The target is the protein annotated as Plasmid stabilization system.

Target sequence: MKIVWTKKARERFGEILEYIELKFGSTARRSFITKTKAFTRLLYEFPEIGTLEIPEKKIRGFQITKQTRVFYRLKNDQIILLTFFDSRQDPQKKPQ

Starting minibinder sequence: QEPTLASLFAAARFFGGVPFDYFLTYAERAAKELKERGGSPEEERELAEKLARLMARLDELYFN

Here is the predicted structure of the unmutated complex.
Amino acid sequence: MKIVWTKKARERFGEILEYIELKFGSTARRSFITKTKAFTRLLYEFPEIGTLEIPEKKIRGFQITKQTRVFYRLKNDQIILLTFFDSRQDPQKKPQ
Amino acid sequence: QEPTLASLFAAARFFGGVPFDYFLTYAERAAKELKERGGSPEEERELAEKLARLMARLDELYFN
């Protein structure tokens, strides 16, 4: 399977990195990038690890850290990263 | 030294919490599916090896 990032996923990831760096410094930013890379390795081997949160849309969620959840879909041999949500940000940004 | 299904489940239940809950949800489904199709001892060992890799990936993600 191949991991593909949507435009929204890339934008939200960047916003979370900026927030983390501003609040907690560059070491915390690098740690989050490292955790995201570890998550992609996990996802390559275990694409169904995420909770099926919106079954009719086949949207799965996974908690990368205490604060950040990623949402993704499995389709056509692809793992499609849809968005990231950070609980320290506005809850209205969760996917529907 | 080779992991068994029983030893992996025991470890995940002992520690508990978020990364081990993901493991238990995945592993319980996989073990149930294997049991339902009458999986051989070799298939059981292969599943245990796969689940050991899952545990290692979850540990790397949450504890490193």
């Amino acid at each position: 399977m191949k991991i593909v990032w949507t435009k929204k996923a890339r934008e939200r990831f960047g916003e979370i990195l900026e927030y983390i760096e501003l609040k907690f410094g560059s070491t915390a930013r690098r740690s989050f990038i490292t955790k995201t890379k570890a998550f992609t390795r996990l996802l390559y081997e275990f694409p169904e690890i995420g909770t099926l949160e919106i079954p009719e849309k086949k949207i799965r969620g996974f908690q990368i850290t205490k604060q950040t959840r990623v949402f993704y879909r499995l389709k056509n041999d692809q793992i499609i990263l849809l968005t990231f949500f950070d609980s320290r940000q506005d809850p209205q940004k969760k996917p529907q | 030294q080779e992991p068994t299904l029983a030893s992996l489940f025991a470890a995940a239940r002992f520690f508990g919490g978020v990364p081990f809950d993901y493991f238990l949800t995945y592993a319980e489904r996989a073990a149930k599916e294997l049991k339902e199709r009458g999986g051989s001892p070799e298939e059981e060992r292969e599943l245990a090896e796969k689940l050991a890799r899952l545990m290692a990936r979850l540990d790397e993600l949450y504890f490193n």

All structures and outcomes here are computed predictions, and none has been confirmed by experiment.

## Candidate 1

One would expect the Arg29Lys, Glu60Gln and Leu61Tyr variant to bind far more weakly than the starting binder, which remains the running best. Originally, Arg29 and Glu60 form salt bridges with target Glu48 and Arg41, while Leu61 nestles among target Lys35, Ala38, Phe39 and Phe62. The variant cannot be placed reliably on the target. Tyrosine may be too bulky for the leucine's niche, though this candidate cannot separate the three effects.

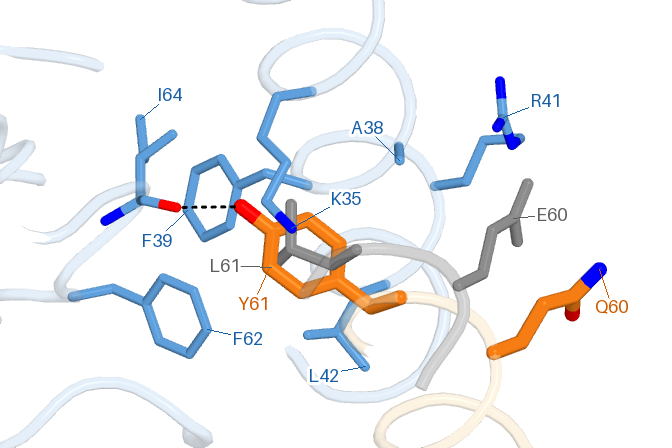
Leu61Tyr and Glu60Gln, with old side chains in gray, new ones in orange, and target residues including Phe39, Arg41 and Phe62 in blue. Dashes in these pictures mark polar contacts in a single prediction; only those that persist from model to model count as bonds in the text.

## Candidate 2

Against the running best, the Arg29Asn, Leu54Trp and Leu58Tyr variant loses heavily on predicted affinity. Both leucines lie on the binder's third helix, Leu54 against target Phe46 and Ile49, and Leu58 against target Leu42 and Phe62. No dependable binding mode emerges after the change. Two large rings could plausibly crowd this hydrophobic seam, and asparagine also lacks the charge that pairs with target Glu48.

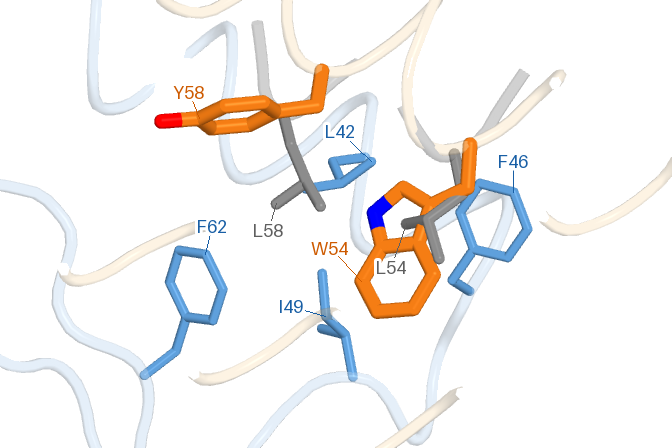
Leu54Trp and Leu58Tyr beside target Leu42, Phe46, Ile49 and Phe62.

## Candidate 3

All told, the Glu60Gln variant is predicted to bind about as well as the running best, and it is not kept. The salt bridge from the third helix to target Arg41 disappears, and the glutamine finds no lasting partner. Apparently that bridge is worth little, as is common where water competes for charged groups. This also casts suspicion on the other two substitutions in candidate 1.

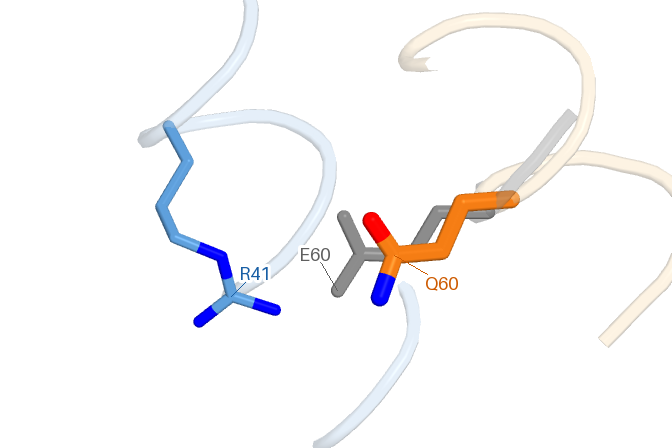
Glu60Gln with target Arg41.

## Candidate 4

The combination of Arg53Ile, Leu54Gln and Glu60Trp is a predicted loss for binding. It removes the charged partners of target Glu45 and Arg41, and puts a polar amide where leucine covers target Phe46 and Ile49. An amide should suit that greasy surface poorly, but the variant's placement is too uncertain to read new contacts or blame one substitution.

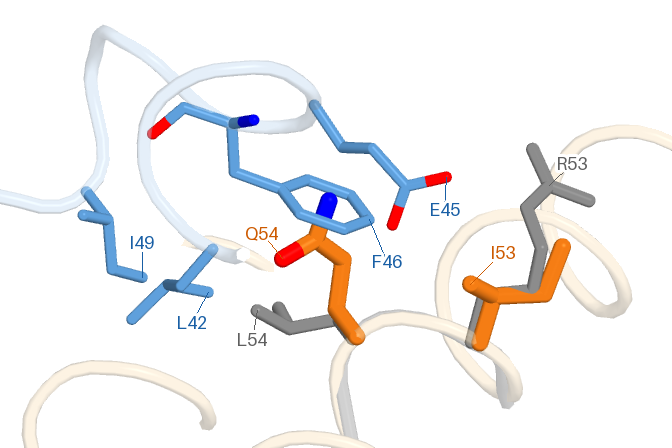
Leu54Gln and Arg53Ile, overlaid on the earlier design's pose, with target Leu42, Glu45, Phe46 and Ile49.

## Candidate 5

One would expect the Phe20Arg, Arg57Lys and Leu61Ile variant to bind far more tightly, and it becomes the running best with all three substitutions. Binder Arg57 pairs with target Glu45 but also sits near the like charge of target Arg41. Lysine keeps the salt bridge, avoids that close approach, and lays its chain along target Leu42, Glu45 and Phe46.

Ile61 retains the backbone hydrogen bond to target Lys35, while trading packing against that residue for target Leu42. Position 20, on the second helix, has no persistent target contact either way. Binder Tyr22 and Leu58 lose their packing against target Gln63 and Leu42, respectively. Less repulsion and a better fit are reasonable explanations, but the credit belongs to the set.

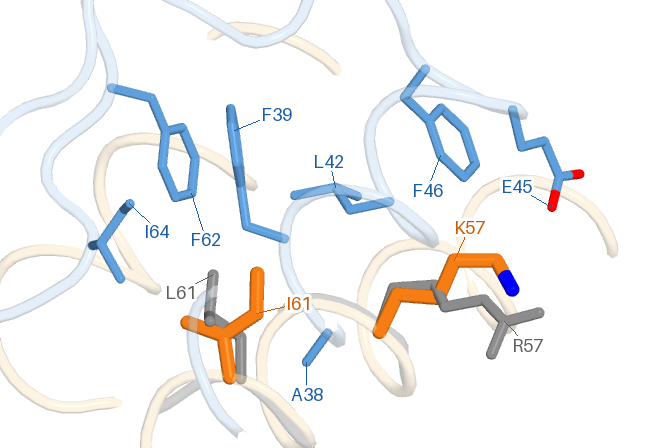
Leu61Ile and Arg57Lys with target Ala38, Phe39, Leu42, Glu45, Phe46 and Phe62.

## Candidate 6

Against the running best, the Arg53Lys and Glu60Trp variant loses on modelled affinity. Lys53 only grazes target Glu45 and Phe46, giving up the arginine's salt bridge. Trp60 rests on target Thr34 and Ala38 but cannot form the bridge to Arg41. Binder Lys57 stops packing against target Glu45, and binder Ile61 loses target Phe39 and Phe62. The third helix seems to sit less snugly, which a regained bridge from binder Arg29 to target Glu48 does not offset.

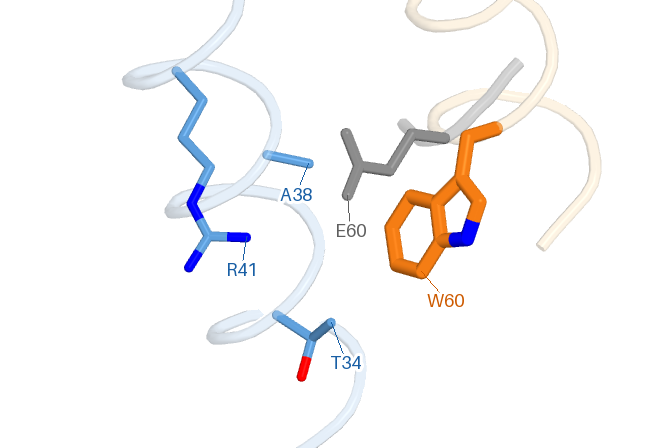
Glu60Trp with target Thr34, Ala38 and Arg41.

## Candidate 7

All told, the Leu54Ala variant is predicted to bind far more weakly. Leucine spans target Phe46 and Ile49, and with only a methyl group in its place the binder has no convincing docked arrangement. This single substitution shows that the position matters, presumably because alanine is too short to cover the hydrophobic patch.

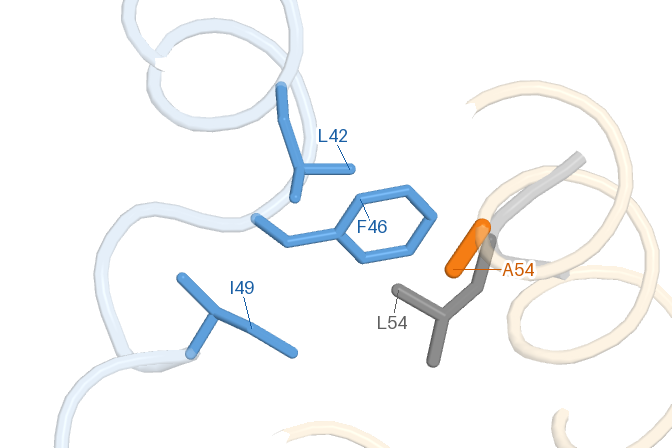
Leu54Ala facing target Leu42, Phe46 and Ile49.

## Candidate 8

Lys57Glu is a large computed loss for binding. The lysine supplies both packing and a positive partner for target Glu45. Glutamate would set one negative charge against another, with a shorter chain to lay over target Leu42 and Phe46. Repulsion is the likely explanation, although the modelled complex is too uncertain to show it.

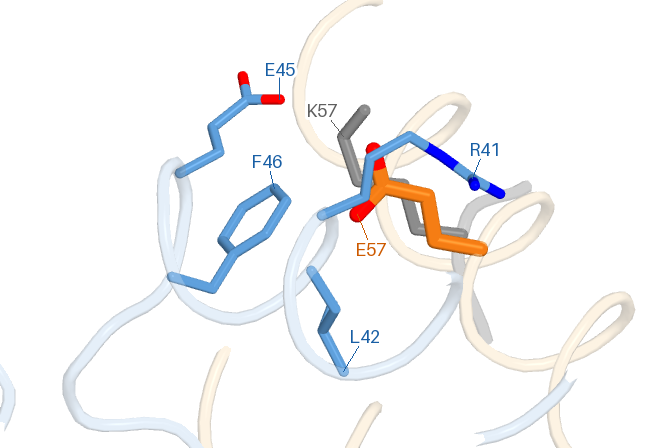
Lys57Glu among target Arg41, Leu42, Glu45 and Phe46.

## Candidate 9

One would expect the Arg53Tyr, Leu54Met and Tyr62Ala variant to bind far more weakly than the running best. It removes a salt bridge to target Glu45, alters the side chain covering target Phe46 and Ile49, and deletes a tyrosine that leans on target Phe62 and hydrogen bonds to the Gln63 backbone. Any of these could matter, and there is no trustworthy structure to decide among them.

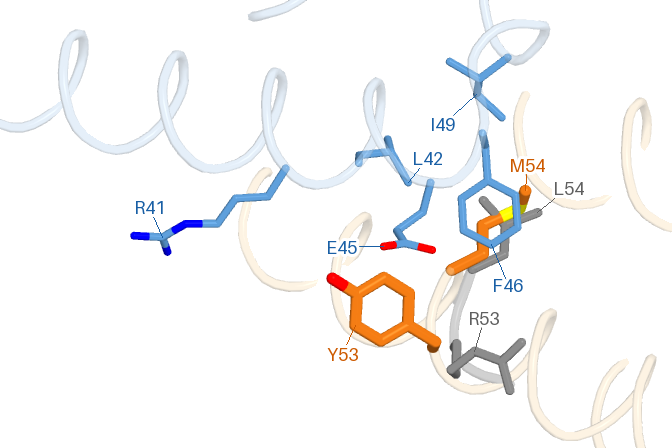
Leu54Met and Arg53Tyr near target Leu42, Glu45, Phe46 and Ile49.

## Candidate 10

Against the running best, the Arg37Asn variant roughly ties on predicted affinity and is not carried forward. This position on the second helix engages the target with neither side chain. Binder Lys57 picks up some packing against target Arg41, without evident benefit.

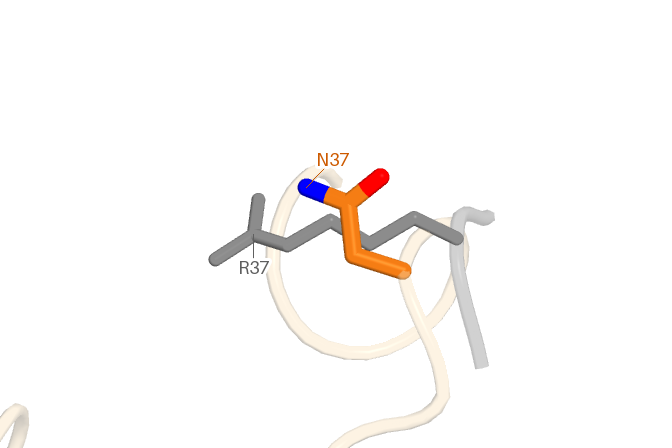
Arg37Asn, with no target residue near enough to draw.

## Candidate 11

All told, the Arg29Lys and Phe63Asn variant is predicted to bind more strongly, and both substitutions enter the running best. Position 29 on the second helix has already lost its original bridge to target Glu48, and lysine makes no stable contact either. Nor does position 63, in the binder's tail, before or after. The contacts leave this gain unexplained.

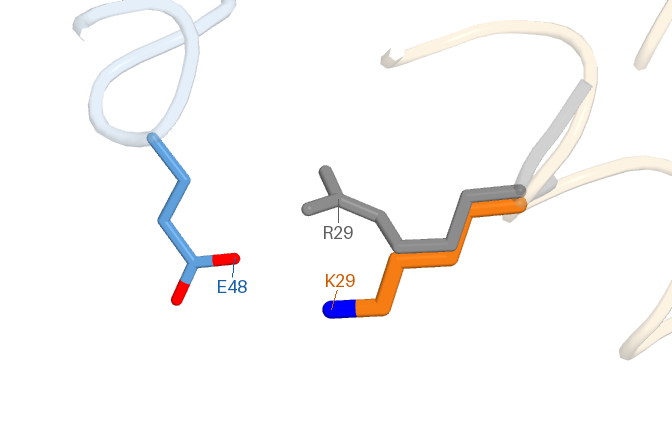
Arg29Lys with target Glu48.

## Candidate 12

The combination of Leu54Met, Tyr62Val and Asn64Val is a large predicted loss for binding. Met54 still covers target Phe46 and Ile49. Val64 engages more than the asparagine does, meeting target Thr34 and Lys35 and making a backbone hydrogen bond to the latter. Binder Lys57 and Leu58 also gain packing. Val62, however, loses both the tyrosine's contact with target Phe62 and its hydrogen bond to the target Gln63 backbone. That makes Tyr62Val the leading suspect, though it is not tested alone.

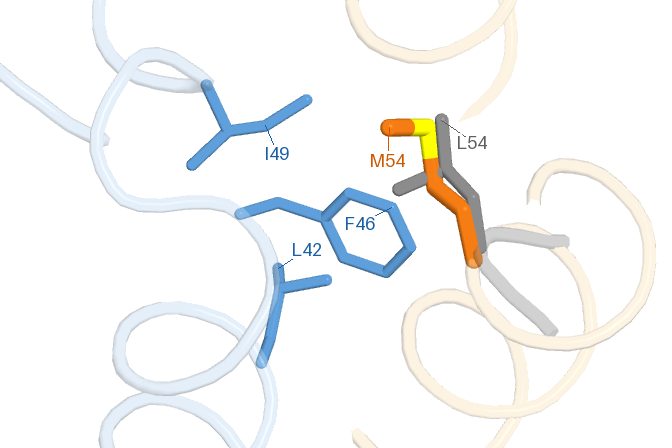
Leu54Met against target Leu42, Phe46 and Ile49.

## Candidate 13

One would expect the Leu54Tyr and Lys57Ile variant to bind much more weakly than the running best. Tyrosine brings a larger, more rigid group to target Phe46 and Ile49, while isoleucine offers target Glu45 neither a charge nor a hydrogen bond. Either could hurt, but the binder's position is too poorly defined to tell.

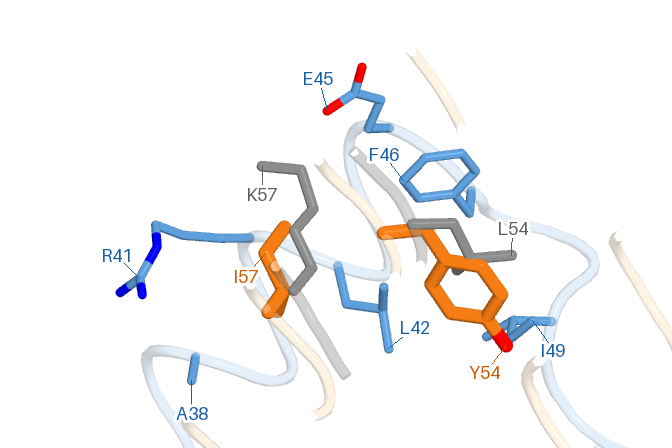
Lys57Ile and Leu54Tyr with target Arg41, Leu42, Glu45, Phe46 and Ile49.

## Candidate 14

Against the running best, the Tyr22Phe variant loses by a wide margin on computed affinity. Only a hydroxyl is removed from this second-helix residue. The ring still meets target Ile49 and Phe62, and both it and binder Val18 now touch target Gln63, but the hydrogen bond to the Gln63 backbone is gone. Extra packing apparently cannot replace that directional bond, which may fix the helix against the target strand.

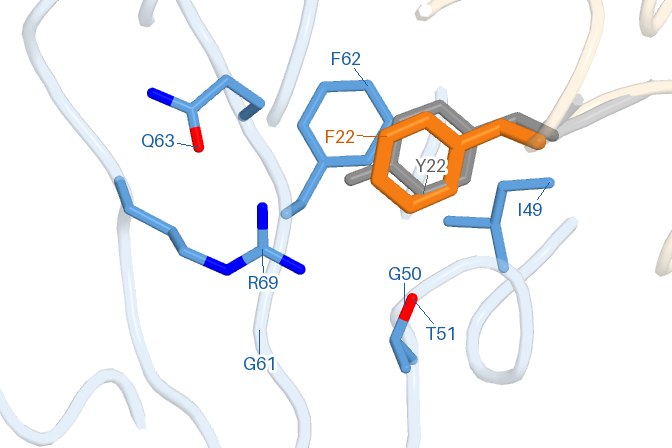
Tyr22Phe with target Ile49, Thr51, Phe62, Gln63 and Arg69.

## Candidate 15

All told, the Tyr26Leu, Lys29His and Leu54Tyr variant is expected to bind far more weakly. In the running best, Tyr26 and Leu54 converge on target Phe46 and Ile49 from different helices, while Lys29 has no regular partner. Swapping the aromatic and aliphatic side chains probably spoils their joint shape, though no credible complex is available to confirm it.

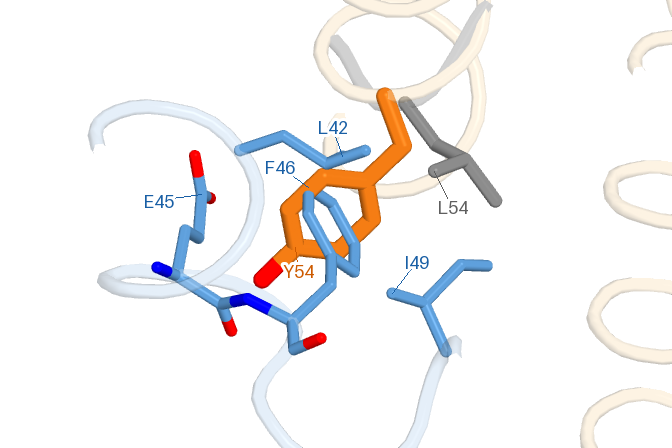
Leu54Tyr, superposed on the earlier design's pose, with target Leu42, Glu45, Phe46 and Ile49.

## Candidate 16

Tyr22Lys with Arg53Glu is a large modelled loss for binding. The first replaces the hydrogen-bonding ring on target Ile49 and Phe62 with a flexible, charged chain. The second turns a partner of target Glu45 into a like charge. Both look chemically unfavorable, and the variant settles into no reliable orientation.

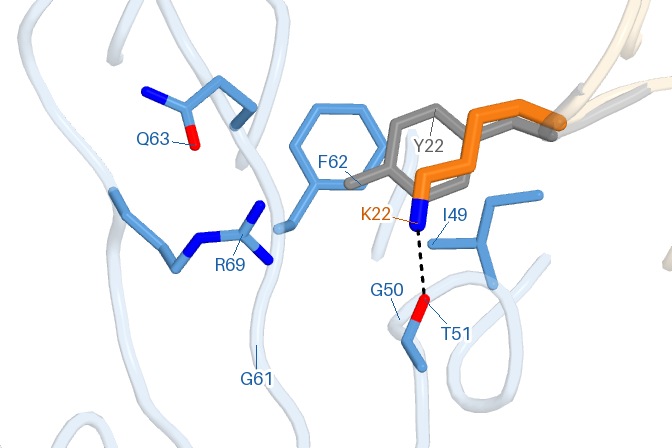
Tyr22Lys near target Ile49, Thr51, Phe62, Gln63 and Arg69.

## Candidate 17

One would expect the Phe15Met variant to bind more tightly, and it takes over as the running best. The residue lies in a binder loop, where neither phenylalanine nor methionine holds a contact with the target. An indirect effect on the binder's fold is possible, but the contacts offer no explanation.

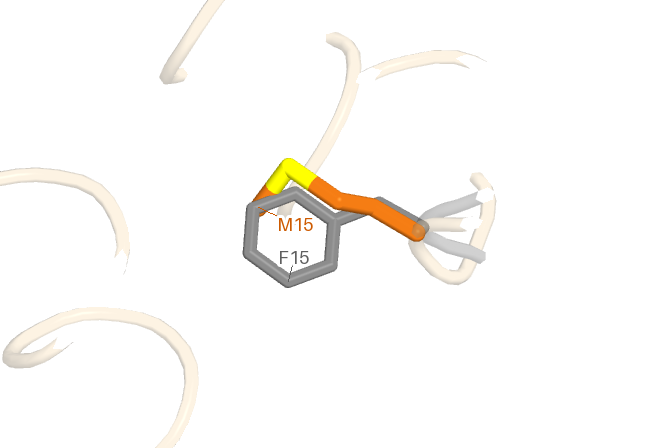
Phe15Met, with no target residue within drawing range.

## Candidate 18

Against the running best, the Lys57His variant about ties on predicted affinity, so lysine stays. Histidine keeps contact with target Leu42 and Phe46, adds Arg41, and exchanges the salt bridge to Glu45 for a hydrogen bond. A full positive charge thus seems dispensable here, provided the side chain packs well and gives the glutamate a polar partner.

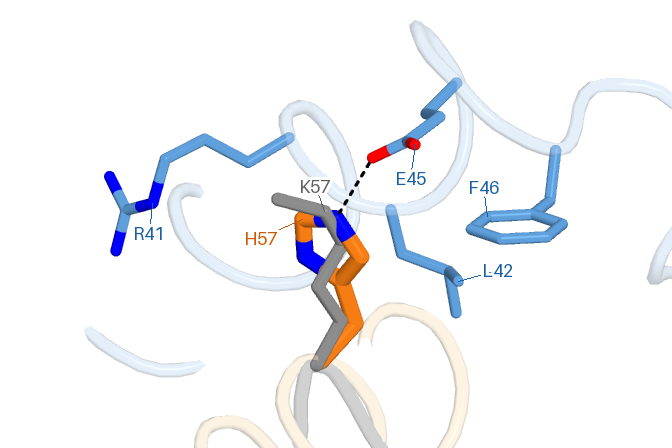
Lys57His with target Arg41, Leu42, Glu45 and Phe46.

## The overall best

Candidate 17 is the best design, carrying Phe15Met, Phe20Arg, Arg29Lys, Arg57Lys, Leu61Ile and Phe63Asn. It is predicted to bind far more strongly than the start, through a confidently modelled interface.

Final sequence: QEPTLASLFAAARFMGGVPRDYFLTYAEKAAKELKERGGSPEEERELAEKLARLMAKLDEIYNN

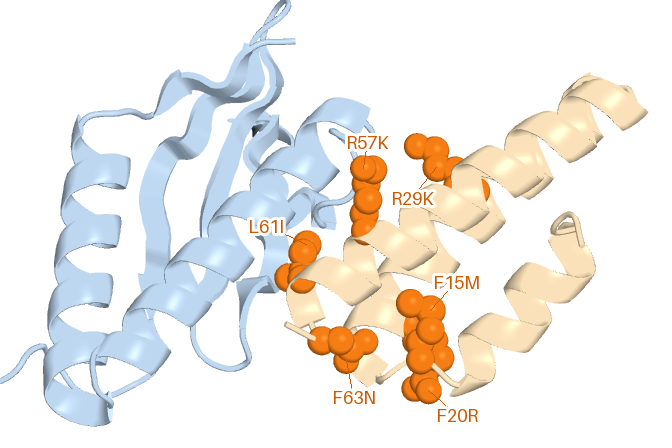
The whole final complex, with the target in pale blue, the binder in pale orange, and side chains that differ from the start as orange spheres.

## What this target wants

The predictions favor closely fitted hydrophobic side chains along the binder's third helix. Leu54, supported by Tyr26 from the second helix, covers target Phe46 and Ile49, and binder Lys50 also leans on that phenylalanine. Leu58 meets target Phe62, and Ile61 fits among target Ala38, Phe39, Leu42 and Phe62.

They also favor tyrosines at binder positions 22 and 62, each combining ring packing with a hydrogen bond to the target Gln63 backbone. The evidence is direct for Tyr22, but comes only from combined substitutions for Tyr62. Target Glu45 is best served by arginine at binder position 53 and lysine or histidine at 57. The charge on binder Glu60 appears optional, at least in the starting design.

The changes to avoid, on these predictions, are trimming binder Leu54 to alanine, removing the Tyr22 hydroxyl, and placing an acid opposite target Glu45. Bulky aromatics at binder positions 54, 58 and 61 also deserve caution, although they appear only alongside other substitutions. Positions outside the contact surface, such as 15, can still improve predicted binding and are worth exploring while these anchors are held fixed.